Engineer: What does the binder cover on this target, a bacterial tetratricopeptide repeat protein? Here are both starting sequences, with the antibody's heavy and light variable domains given as VH and VL.
Target: MNLETFKASIAADTPPAATSCALQALWYDAKGQWDKAHELAQQEPDPIGAWVHAYLHRVEGDENNAGYWYKRADKPHSKAELSAEWDEISSALLAGD
Starting binder: VH: EVQLLESGGRLVQPGGSLTLSCAASGFSISRYNMSWLRQAPGKGLEWVSGILRLFGIPYYAASVKGRFTISRDNSKNTLYLQMNSLTADDTAVYYCAKGAPGSISDRYLSYWGQGTLVTVSS VL: DIQMTQSPSTLSASVGDRVNITCRASQSIENYLAWYQQKPGKAPKFLMYKASNLVTGVPSRFSGSGSGTEFTLTISSLQPDDFATYYCQHGYTNPLTFGQGTKVEIK

Co-folded model of the target and the binder:
Amino acid sequence: MNLETFKASIAADTPPAATSCALQALWYDAKGQWDKAHELAQQEPDPIGAWVHAYLHRVEGDENNAGYWYKRADKPHSKAELSAEWDEISSALLAGD
Amino acid sequence: EVQLLESGGRLVQPGGSLTLSCAASGFSISRYNMSWLRQAPGKGLEWVSGILRLFGIPYYAASVKGRFTISRDNSKNTLYLQMNSLTADDTAVYYCAKGAPGSISDRYLSYWGQGTLVTVSS
Amino acid sequence: DIQMTQSPSTLSASVGDRVNITCRASQSIENYLAWYQQKPGKAPKFLMYKASNLVTGVPSRFSGSGSGTEFTLTISSLQPDDFATYYCQHGYTNPLTFGQGTKVEIK
């Protein structure tokens, strides 16, 4: 599945089959269900789980907590637009399949 | 410090068109789901349309789908509702509402403007 | 679409009374329920979220309970400021829908 197809799936009621907890977390965040996204990110092993966690804490505006999770993920603390970071993380996860 | 100011409500004839605006301040509309709601005189609340924060994906109540278009201009921090093919059933006070923060849930409506009246009458 | 049904439609009570407002969903919404308060001529005010969580600044006499399909808003000791119409709203799926409202009147 490529990024365009993954983005298009946000219009559906459920995430695409055979997607990781990390991809599903990003899907639910885009659907406006942050609590569900956070739950799924907690199920994903580090460092990927930490990277999604960091992004989700940026979404809620908790930059200090986001910084902790970026360090755990071995990623720089992103200052990109939230949609651009969503694209970056999703692309990386889709390519690593 | 959060403010939502709706404008553009007026008297229109059946079949007419109207655009509502909602100027936001104290927050960026790109960070929250935004909604339009309405309340007919002496009636309850009805959700009309929303726009998802991340990619601006619009969604609509069945009663307005195909006639109404929600949009936003992030550079002006403004939400819009284009209303076409208006009928008497569309007469209401229209509210702009900001979604709640993600940690609460984006599907709750944490702040509402004071509303703008649309009247559809001959 | 998920239908939200409130009862009663109108409730008359005295200052100091305990009042309960119920909200029923046509299918399970887990705990994704919000309550709003609206006074005449004013916009609705966000009161509670996730069925039982009080919005900051809302008086502690307000409480909420329930999950699944049945929910209750309780005012433990009604005050003059609580005269208003109350709406429940599910946040479970699109479209968002509201109950018909419960008008609380002081005797």
């Amino acid at each position: 599945m490529n990024l365009e197809t993954f983005k298009a799936s946000i219009a559906a009621d459920t995430p695409p089959a055979a997607t990781s907890c990390a991809l599903q977390a990003l899907w639910y965040d885009a659907k406006g269900q942050w609590d569900k996204a956070h739950e799924l990110a907690q199920q994903e092993p580090d460092p990927i789980g930490a990277w999604v966690h960091a992004y989700l804490h940026r979404v809620e505006g908790d930059e200090n907590n986001a910084g902790y999770w970026y360090k755990r993920a071995d990623k720089p603390h992103s200052k990109a637009e939230l949609s651009a970071e969503w694209d970056e993380i999703s692309s990386a996860l889709l390519a690593g399949d | 410090e959060v403010q939502l100011l709706e404008s553009g409500g007026r008297l229109v004839q059946p079949g007419g068109s109207l655009t509502l605006s909602c100027a936001a301040s104290g927050f960026s509309i790109s960070r929250y789901n935004m909604s339009w709601l309405r309340q007919a005189p002496g009636k309850g609340l009805e959700w009309v349309s929303g726009i998802l924060r991340l990619f601006g994906i619009p969604y609509y109540a069945a009663s307005v789908k195909g006639r109404f278009t929600i949009s936003r201009d992030n550079s002006k921090n403004t939400l819009y509702l284009q209303m076409n093919s208006l009928t008497a059933d569309d007469t209401a006070v229209y509210y702009c509402a900001k979604g709640a923060p993600g940690s609460i849930s984006d599907r709750y409506l944490s702040y509402w403007g004071q509303g703008t009246l649309v009247t559809v009458s001959s | 679409d998920i239908q939200m049904t409130q009862s009663p439609s109108t409730l008359s009570a005295s200052v100091g009374d305990r009042v309960n407002i119920t909200c029923r969903a046509s299918q399970s919404i887990e705990n994704y329920l919000a309550w709003y308060q609206q006074k005449p001529g004013k916009a609705p005010k966000f009161l509670m979220y996730k069925a039982s969580n009080l919005v900051t600044g809302v008086p502690s006499r307000f409480s909420g309970s329930g999950s699944g399909t049945e929910f209750t808003l309780t005012i433990s000791s009604l005050q003059p400021d609580d005269f208003a119409t109350y709406y429940c709203q599910h946040g479970y799926t699109n479209p968002l829908t509201f109950g018909q409202g419960t008008k609380v009147e002081i005797k």

Analyst: It covers a mostly helical surface with a short loop in the middle. Target Lys7, Ile10, Ala30, Ser83 and Trp86 form a largely greasy patch. Beside it lie the loop residues Gly32 and Gln33, then Trp34, and acidic groups at Asp29, Asp35 and Glu60. The heavy chain does most of the work: H:Leu54 and H:Phe55 in CDR-H2 cover the greasy patch, H:Arg53 pairs with target Asp29, and CDR-H3 lies over the loop. From the light chain, L:Lys50 reaches target Asp35. The prefixes H: and L: mark the binder's chains, and numbers run sequentially along each chain. Everything here, structures and binding outcomes alike, is predicted from modeled complexes, not measured.

Engineer: Take the first candidate, H:Leu54→Phe in CDR-H2. What does the leucine touch?

Analyst: It packs against target Ala30, Ser83 and Trp86. The change is predicted to be strongly damaging, so the starting design remains the baseline. The model no longer settles on a clear placement for the complex, so no new contacts can be read. Phenylalanine is also greasy but bulkier, and perhaps the space that suits leucine can't take it.

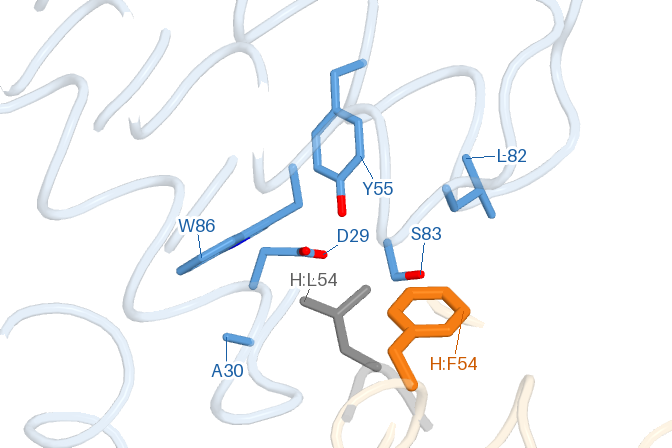
H:Leu54→Phe beside target Asp29, Ala30, Tyr55, Leu82, Ser83 and Trp86, with the old side chain in gray, the new one in orange and the target's residues in blue. In every panel, a dashed line is a polar contact in that particular model; the text goes by what most predictions agree on, which may be fewer bonds.

Engineer: In CDR-H3, H:Ser103 packs on target Trp34 and hydrogen-bonds to target Glu60. What does H:Ser103→Glu do?

Analyst: This change is predicted to be strongly advantageous, and the candidate becomes the baseline. The contacts don't explain it. The serine's hydrogen bond is gone, and the new glutamate sits near target Glu60, where two negative charges should repel. The benefit must come from something the contact list doesn't show.

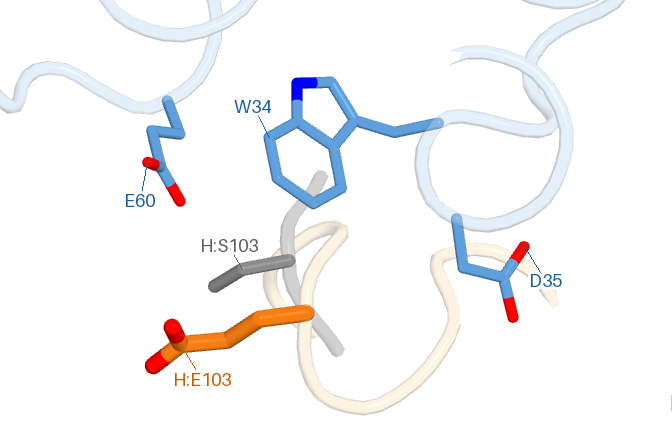
H:Ser103→Glu with target Trp34, Asp35 and Glu60.

Engineer: The next candidate carries three changes: H:Ile57→Leu in CDR-H2, H:Asp106→Glu in CDR-H3 and L:Asn94→Pro in CDR-L3. What do the old residues do?

Analyst: H:Ile57 packs on target Ile10. H:Asp106 packs on target Gly32, Gln33 and Trp34, hydrogen-bonds to the backbone of Trp34, and sits uncomfortably close to the like charge of target Asp35. L:Asn94 has no steady contact with the target.

Together the changes are predicted to be advantageous, and all three enter the baseline. H:Leu57 still packs on target Ile10, and H:Glu106 keeps its backbone hydrogen bond and its packing on Gly32. The clash of charge with Asp35 is no longer seen, which may help, but this candidate can't show which change deserves the credit.

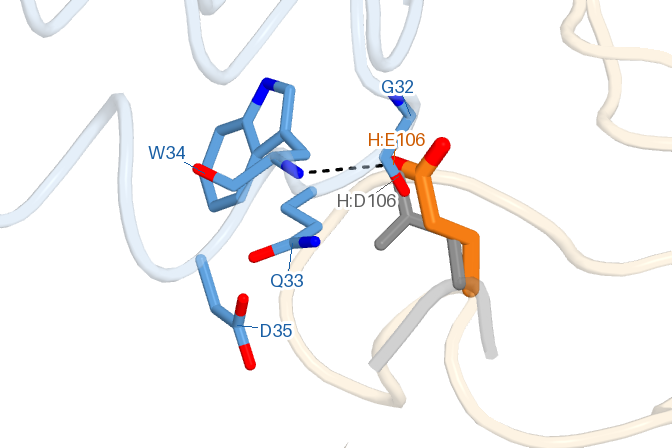
H:Asp106→Glu with target Gly32, Gln33, Trp34 and Asp35.

Engineer: Next to that, H:Ser105 hydrogen-bonds to target Asp35. How does H:Ser105→Asn compare with the baseline?

Analyst: It is predicted to be strongly damaging and is dropped. The modeled complex loses its definite arrangement. Asparagine can also hydrogen-bond, so polarity alone doesn't seem to be enough; its larger size may be the problem in this part of the loop.

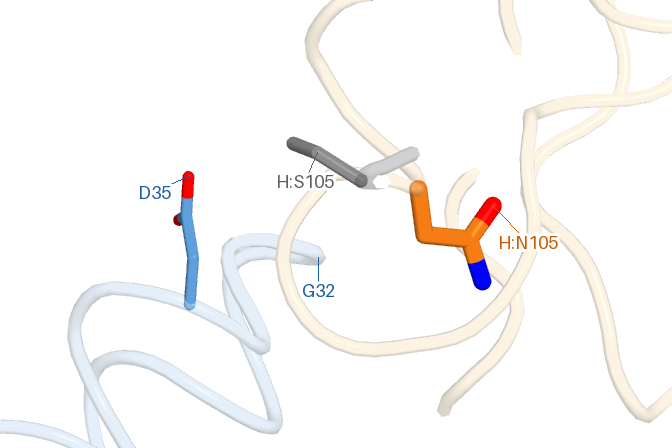
H:Ser105→Asn laid onto the earlier design's pose, with target Gly32 and Asp35.

Engineer: On the light chain, L:Tyr32 in CDR-L1 makes only marginal contact with target Asp35. What about L:Tyr32→Phe?

Analyst: That change is predicted to be tolerated, with no real difference either way, so the baseline keeps its tyrosine. Phenylalanine makes the same marginal contact. It retains the aromatic ring and loses only the hydroxyl, which seems to matter little here.

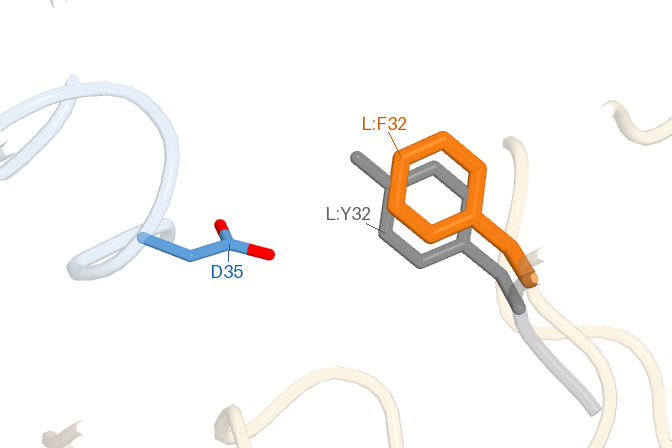
L:Tyr32→Phe with target Asp35.

Engineer: H:Ile104, in CDR-H3, has no steady contact with the target at all. Does H:Ile104→Glu matter?

Analyst: It does: the change is predicted to be strongly damaging, and the baseline stands. The model can't place the binder with confidence. No lost contact accounts for this, though swapping a greasy side chain for a charged one may upset the loop itself.

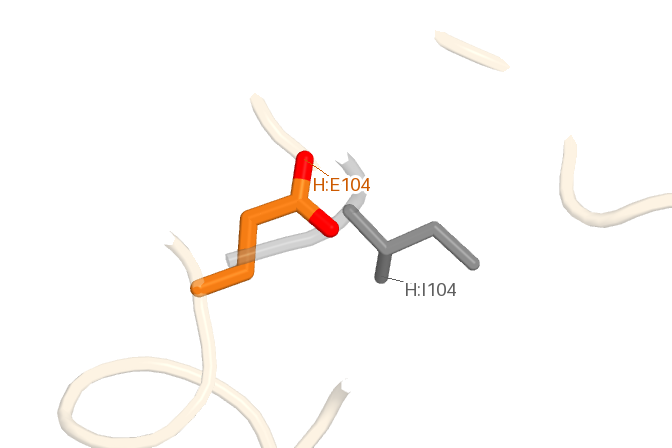
H:Ile104→Glu laid onto the earlier design's pose, with no target residue close enough to be drawn.

Engineer: Back in CDR-H2, H:Phe55 packs on target Lys7, Ile10, Ala30 and Trp86. What happens with H:Phe55→Thr?

Analyst: The prediction is strongly damaging, and the change is not kept. No reliable arrangement of the two proteins remains. Threonine is small and partly polar, so it probably can't replace the broad greasy surface that the phenylalanine lays over this patch.

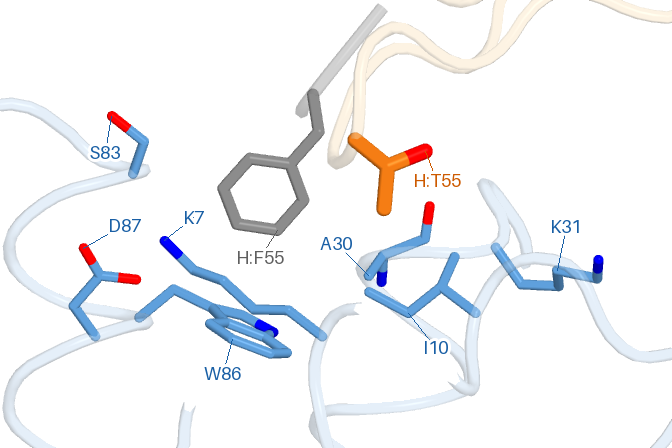
H:Phe55→Thr laid onto the earlier design's pose, with target Lys7, Ile10, Ala30, Lys31, Ser83, Trp86 and Asp87.

Engineer: H:Asn33 in CDR-H1 hydrogen-bonds to the backbone of target Gly32. Glutamine carries the same amide group, so how does H:Asn33→Gln fare?

Analyst: Badly, according to the model: it is predicted to be strongly damaging, and asparagine stays in the baseline. The binding arrangement becomes uncertain. Since the chemical group is unchanged, the extra length of glutamine is the likely trouble.

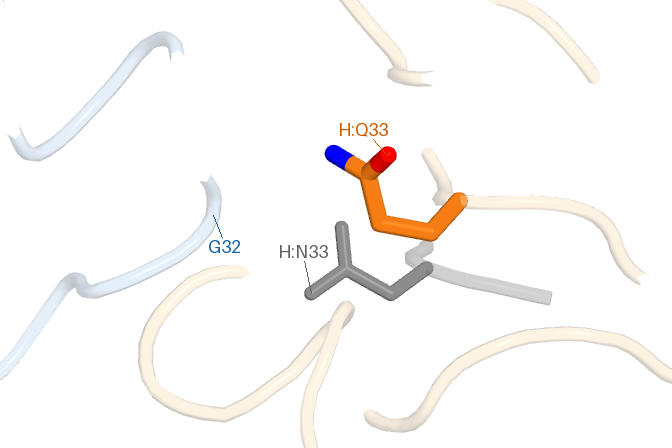
H:Asn33→Gln with target Gly32.

Engineer: L:Tyr32 sits beside an acidic residue, target Asp35, though it hardly makes contact. What does L:Tyr32→Arg do?

Analyst: It is predicted to be strongly damaging, and the baseline is unchanged. Yet the arginine does form a salt bridge with target Asp35, and H:Glu103 gains packing on target Trp34, while H:Leu54 loses its packing on target Leu82. The new salt bridge evidently doesn't make up for whatever is lost. Phenylalanine is tolerated here and arginine isn't, so the aromatic ring may be what counts.

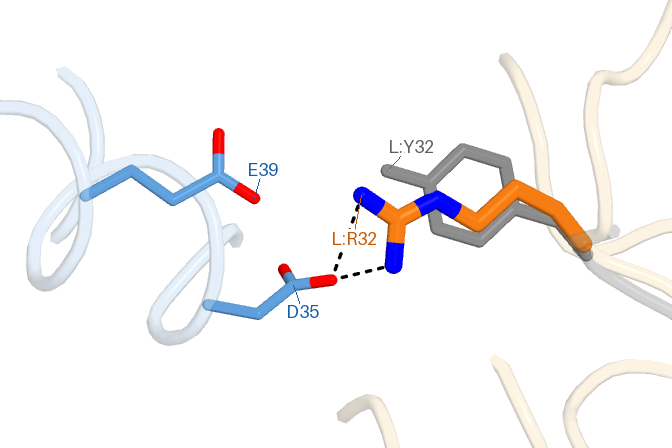
L:Tyr32→Arg with target Asp35 and Glu39.

Engineer: Returning to H:Asn33 and its hydrogen bond to the backbone of target Gly32, what about H:Asn33→Arg?

Analyst: This one is also predicted to be strongly damaging, and it goes no further. Once more the model finds no dependable placement. Arginine is much larger than asparagine and adds a charge. Together with the glutamine result, this suggests that the position has little room for a longer side chain.

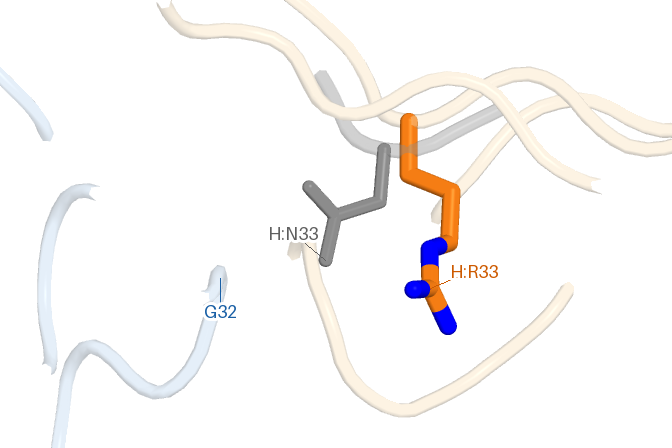
H:Asn33→Arg with target Gly32.

Engineer: H:Arg53 in CDR-H2 forms a salt bridge with target Asp29 and also hydrogen-bonds to its backbone. Does H:Arg53→Lys preserve enough of that?

Analyst: Apparently not. The change is predicted to be strongly damaging, and arginine remains in the baseline. The complex has no well-defined form in the model. Lysine keeps the positive charge but has fewer groups for hydrogen bonding, so charge alone may not do arginine's double job.

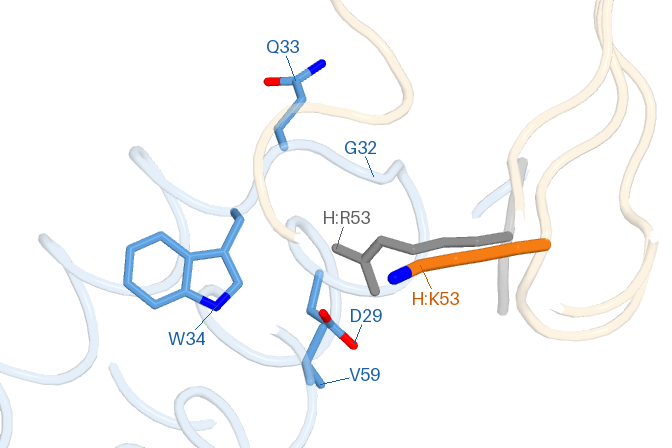
H:Arg53→Lys with target Asp29, Gly32, Gln33, Trp34 and Val59.

Engineer: H:Leu52, also in CDR-H2, packs on target Lys31. How does H:Leu52→Ile do?

Analyst: It is predicted to be strongly damaging, so it is set aside. The model again fails to commit to one way of binding. Leucine and isoleucine are equally large and greasy and differ only in where they branch, so side-chain shape seems to matter at this spot.

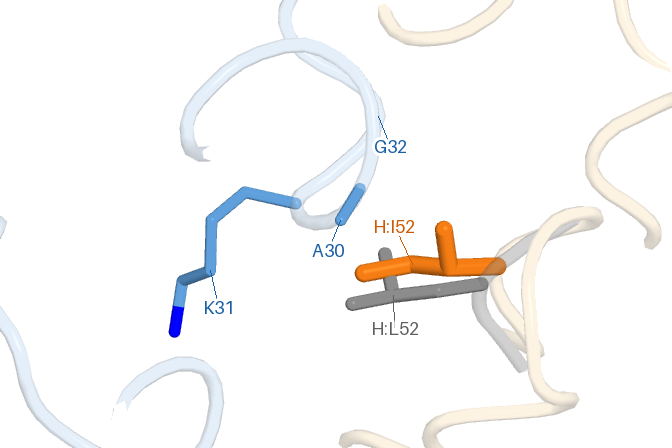
H:Leu52→Ile with target Ala30, Lys31 and Gly32.

Engineer: H:Leu57, already part of the baseline, packs on target Ile10. What does H:Leu57→Val do?

Analyst: It is predicted to be damaging, though less severely than many of the others, and leucine stays. Valine has no steady contact with the target. L:Lys50 picks up a salt bridge with target Asp35, but that isn't enough to offset the change. Valine is shorter, and probably falls short of target Ile10.

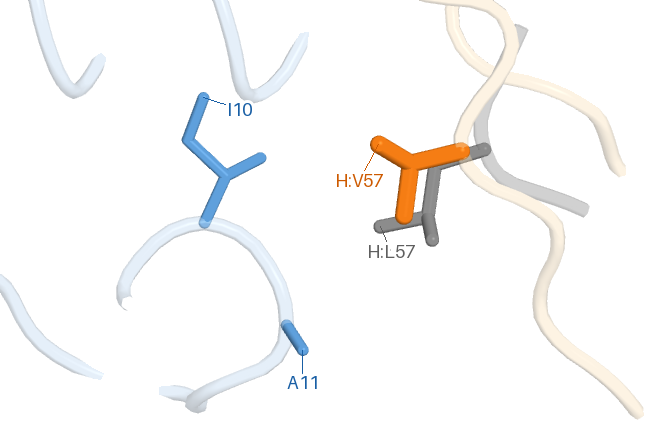
H:Leu57→Val with target Ile10 and Ala11.

Engineer: In CDR-L3, L:Pro95 has no steady contact with the target. What comes of L:Pro95→Val?

Analyst: The change is predicted to be advantageous, and the candidate becomes the new baseline. The valine doesn't touch the target steadily either, but contacts appear elsewhere: H:Tyr59 hydrogen-bonds to target Lys31, H:Arg107 to the backbone of Lys31, and L:Lys50 forms a salt bridge with target Asp35. The effect therefore looks indirect, perhaps a small shift in how the binder sits.

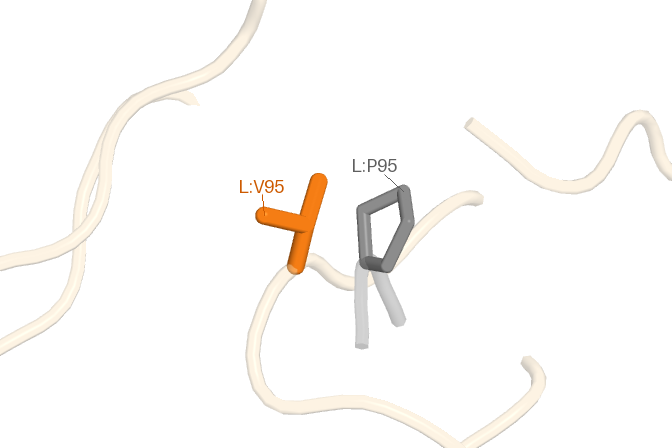
L:Pro95→Val, with no target residue close enough to be drawn.

Engineer: Another candidate combines H:Ser105→Tyr and H:Arg107→Asn in CDR-H3 with L:Pro94→Val in CDR-L3. What is there beforehand?

Analyst: H:Ser105 only grazes target Asp35. H:Arg107 hydrogen-bonds to the backbone of target Lys31 and packs on Gln33. L:Pro94 lightly touches Lys31.

As a set, the changes are predicted to be strongly damaging, and the baseline holds. H:Tyr105 gains a hydrogen bond to target Gln33, L:Val94 packs on Lys31, and H:Tyr59 now hydrogen-bonds to the backbone of target Ile10. Against that, H:Asn107 keeps only faint contact with Gly32 and Gln33. Losing the arginine's reach may hurt, but the three changes aren't separated, so the blame can't be assigned.

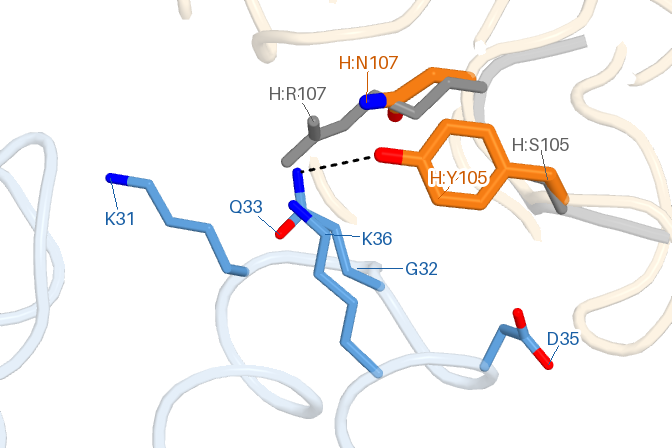
H:Ser105→Tyr and H:Arg107→Asn with target Lys31, Gly32, Gln33, Asp35 and Lys36.

Engineer: Which design is best overall, then?

Analyst: The baseline carrying H:Ser103→Glu, H:Ile57→Leu, H:Asp106→Glu, L:Asn94→Pro and L:Pro95→Val. It is predicted to be far better than the starting design.
Final binder: VH: EVQLLESGGRLVQPGGSLTLSCAASGFSISRYNMSWLRQAPGKGLEWVSGILRLFGLPYYAASVKGRFTISRDNSKNTLYLQMNSLTADDTAVYYCAKGAPGEISERYLSYWGQGTLVTVSS VL: DIQMTQSPSTLSASVGDRVNITCRASQSIENYLAWYQQKPGKAPKFLMYKASNLVTGVPSRFSGSGSGTEFTLTISSLQPDDFATYYCQHGYTPVLTFGQGTKVEIK

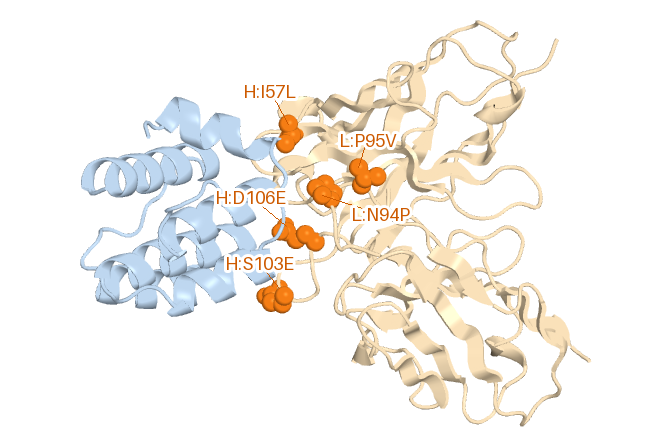
The whole final complex, with the target in pale blue, the binder in pale orange and the side chains that differ from the start as orange spheres.

Engineer: What does this target want from a binder?

Analyst: The predictions favor a heavy chain whose CDR-H2 fits the greasy patch closely. That means leucine at H:52 and H:54, a broad aromatic at H:55, and arginine at H:53 to meet target Asp29. Even close relatives, such as isoleucine at H:52 or lysine at H:53, are predicted to fail. At H:57, leucine is favored over valine; its advantage over isoleucine is untested on its own.

CDR-H1 needs the compact asparagine at H:33, since both longer replacements are predicted to be damaging. In CDR-H3, glutamate at H:103 is strongly favored, for reasons the contacts don't reveal. H:104 should stay greasy rather than take a glutamate, and H:105 is best left as serine: asparagine fails alone, tyrosine only as part of a set. Glutamate at H:106 and arginine at H:107 look sensible, but neither is tested in isolation.

On the light chain, keep an aromatic at L:32 and avoid arginine there, even though it pairs with target Asp35. Valine at L:95 helps without touching the target, while the case for proline at L:94 rests on combined changes. The wider lesson is to avoid trading a good fit for one extra contact: a new salt bridge or hydrogen bond doesn't guarantee better predicted binding.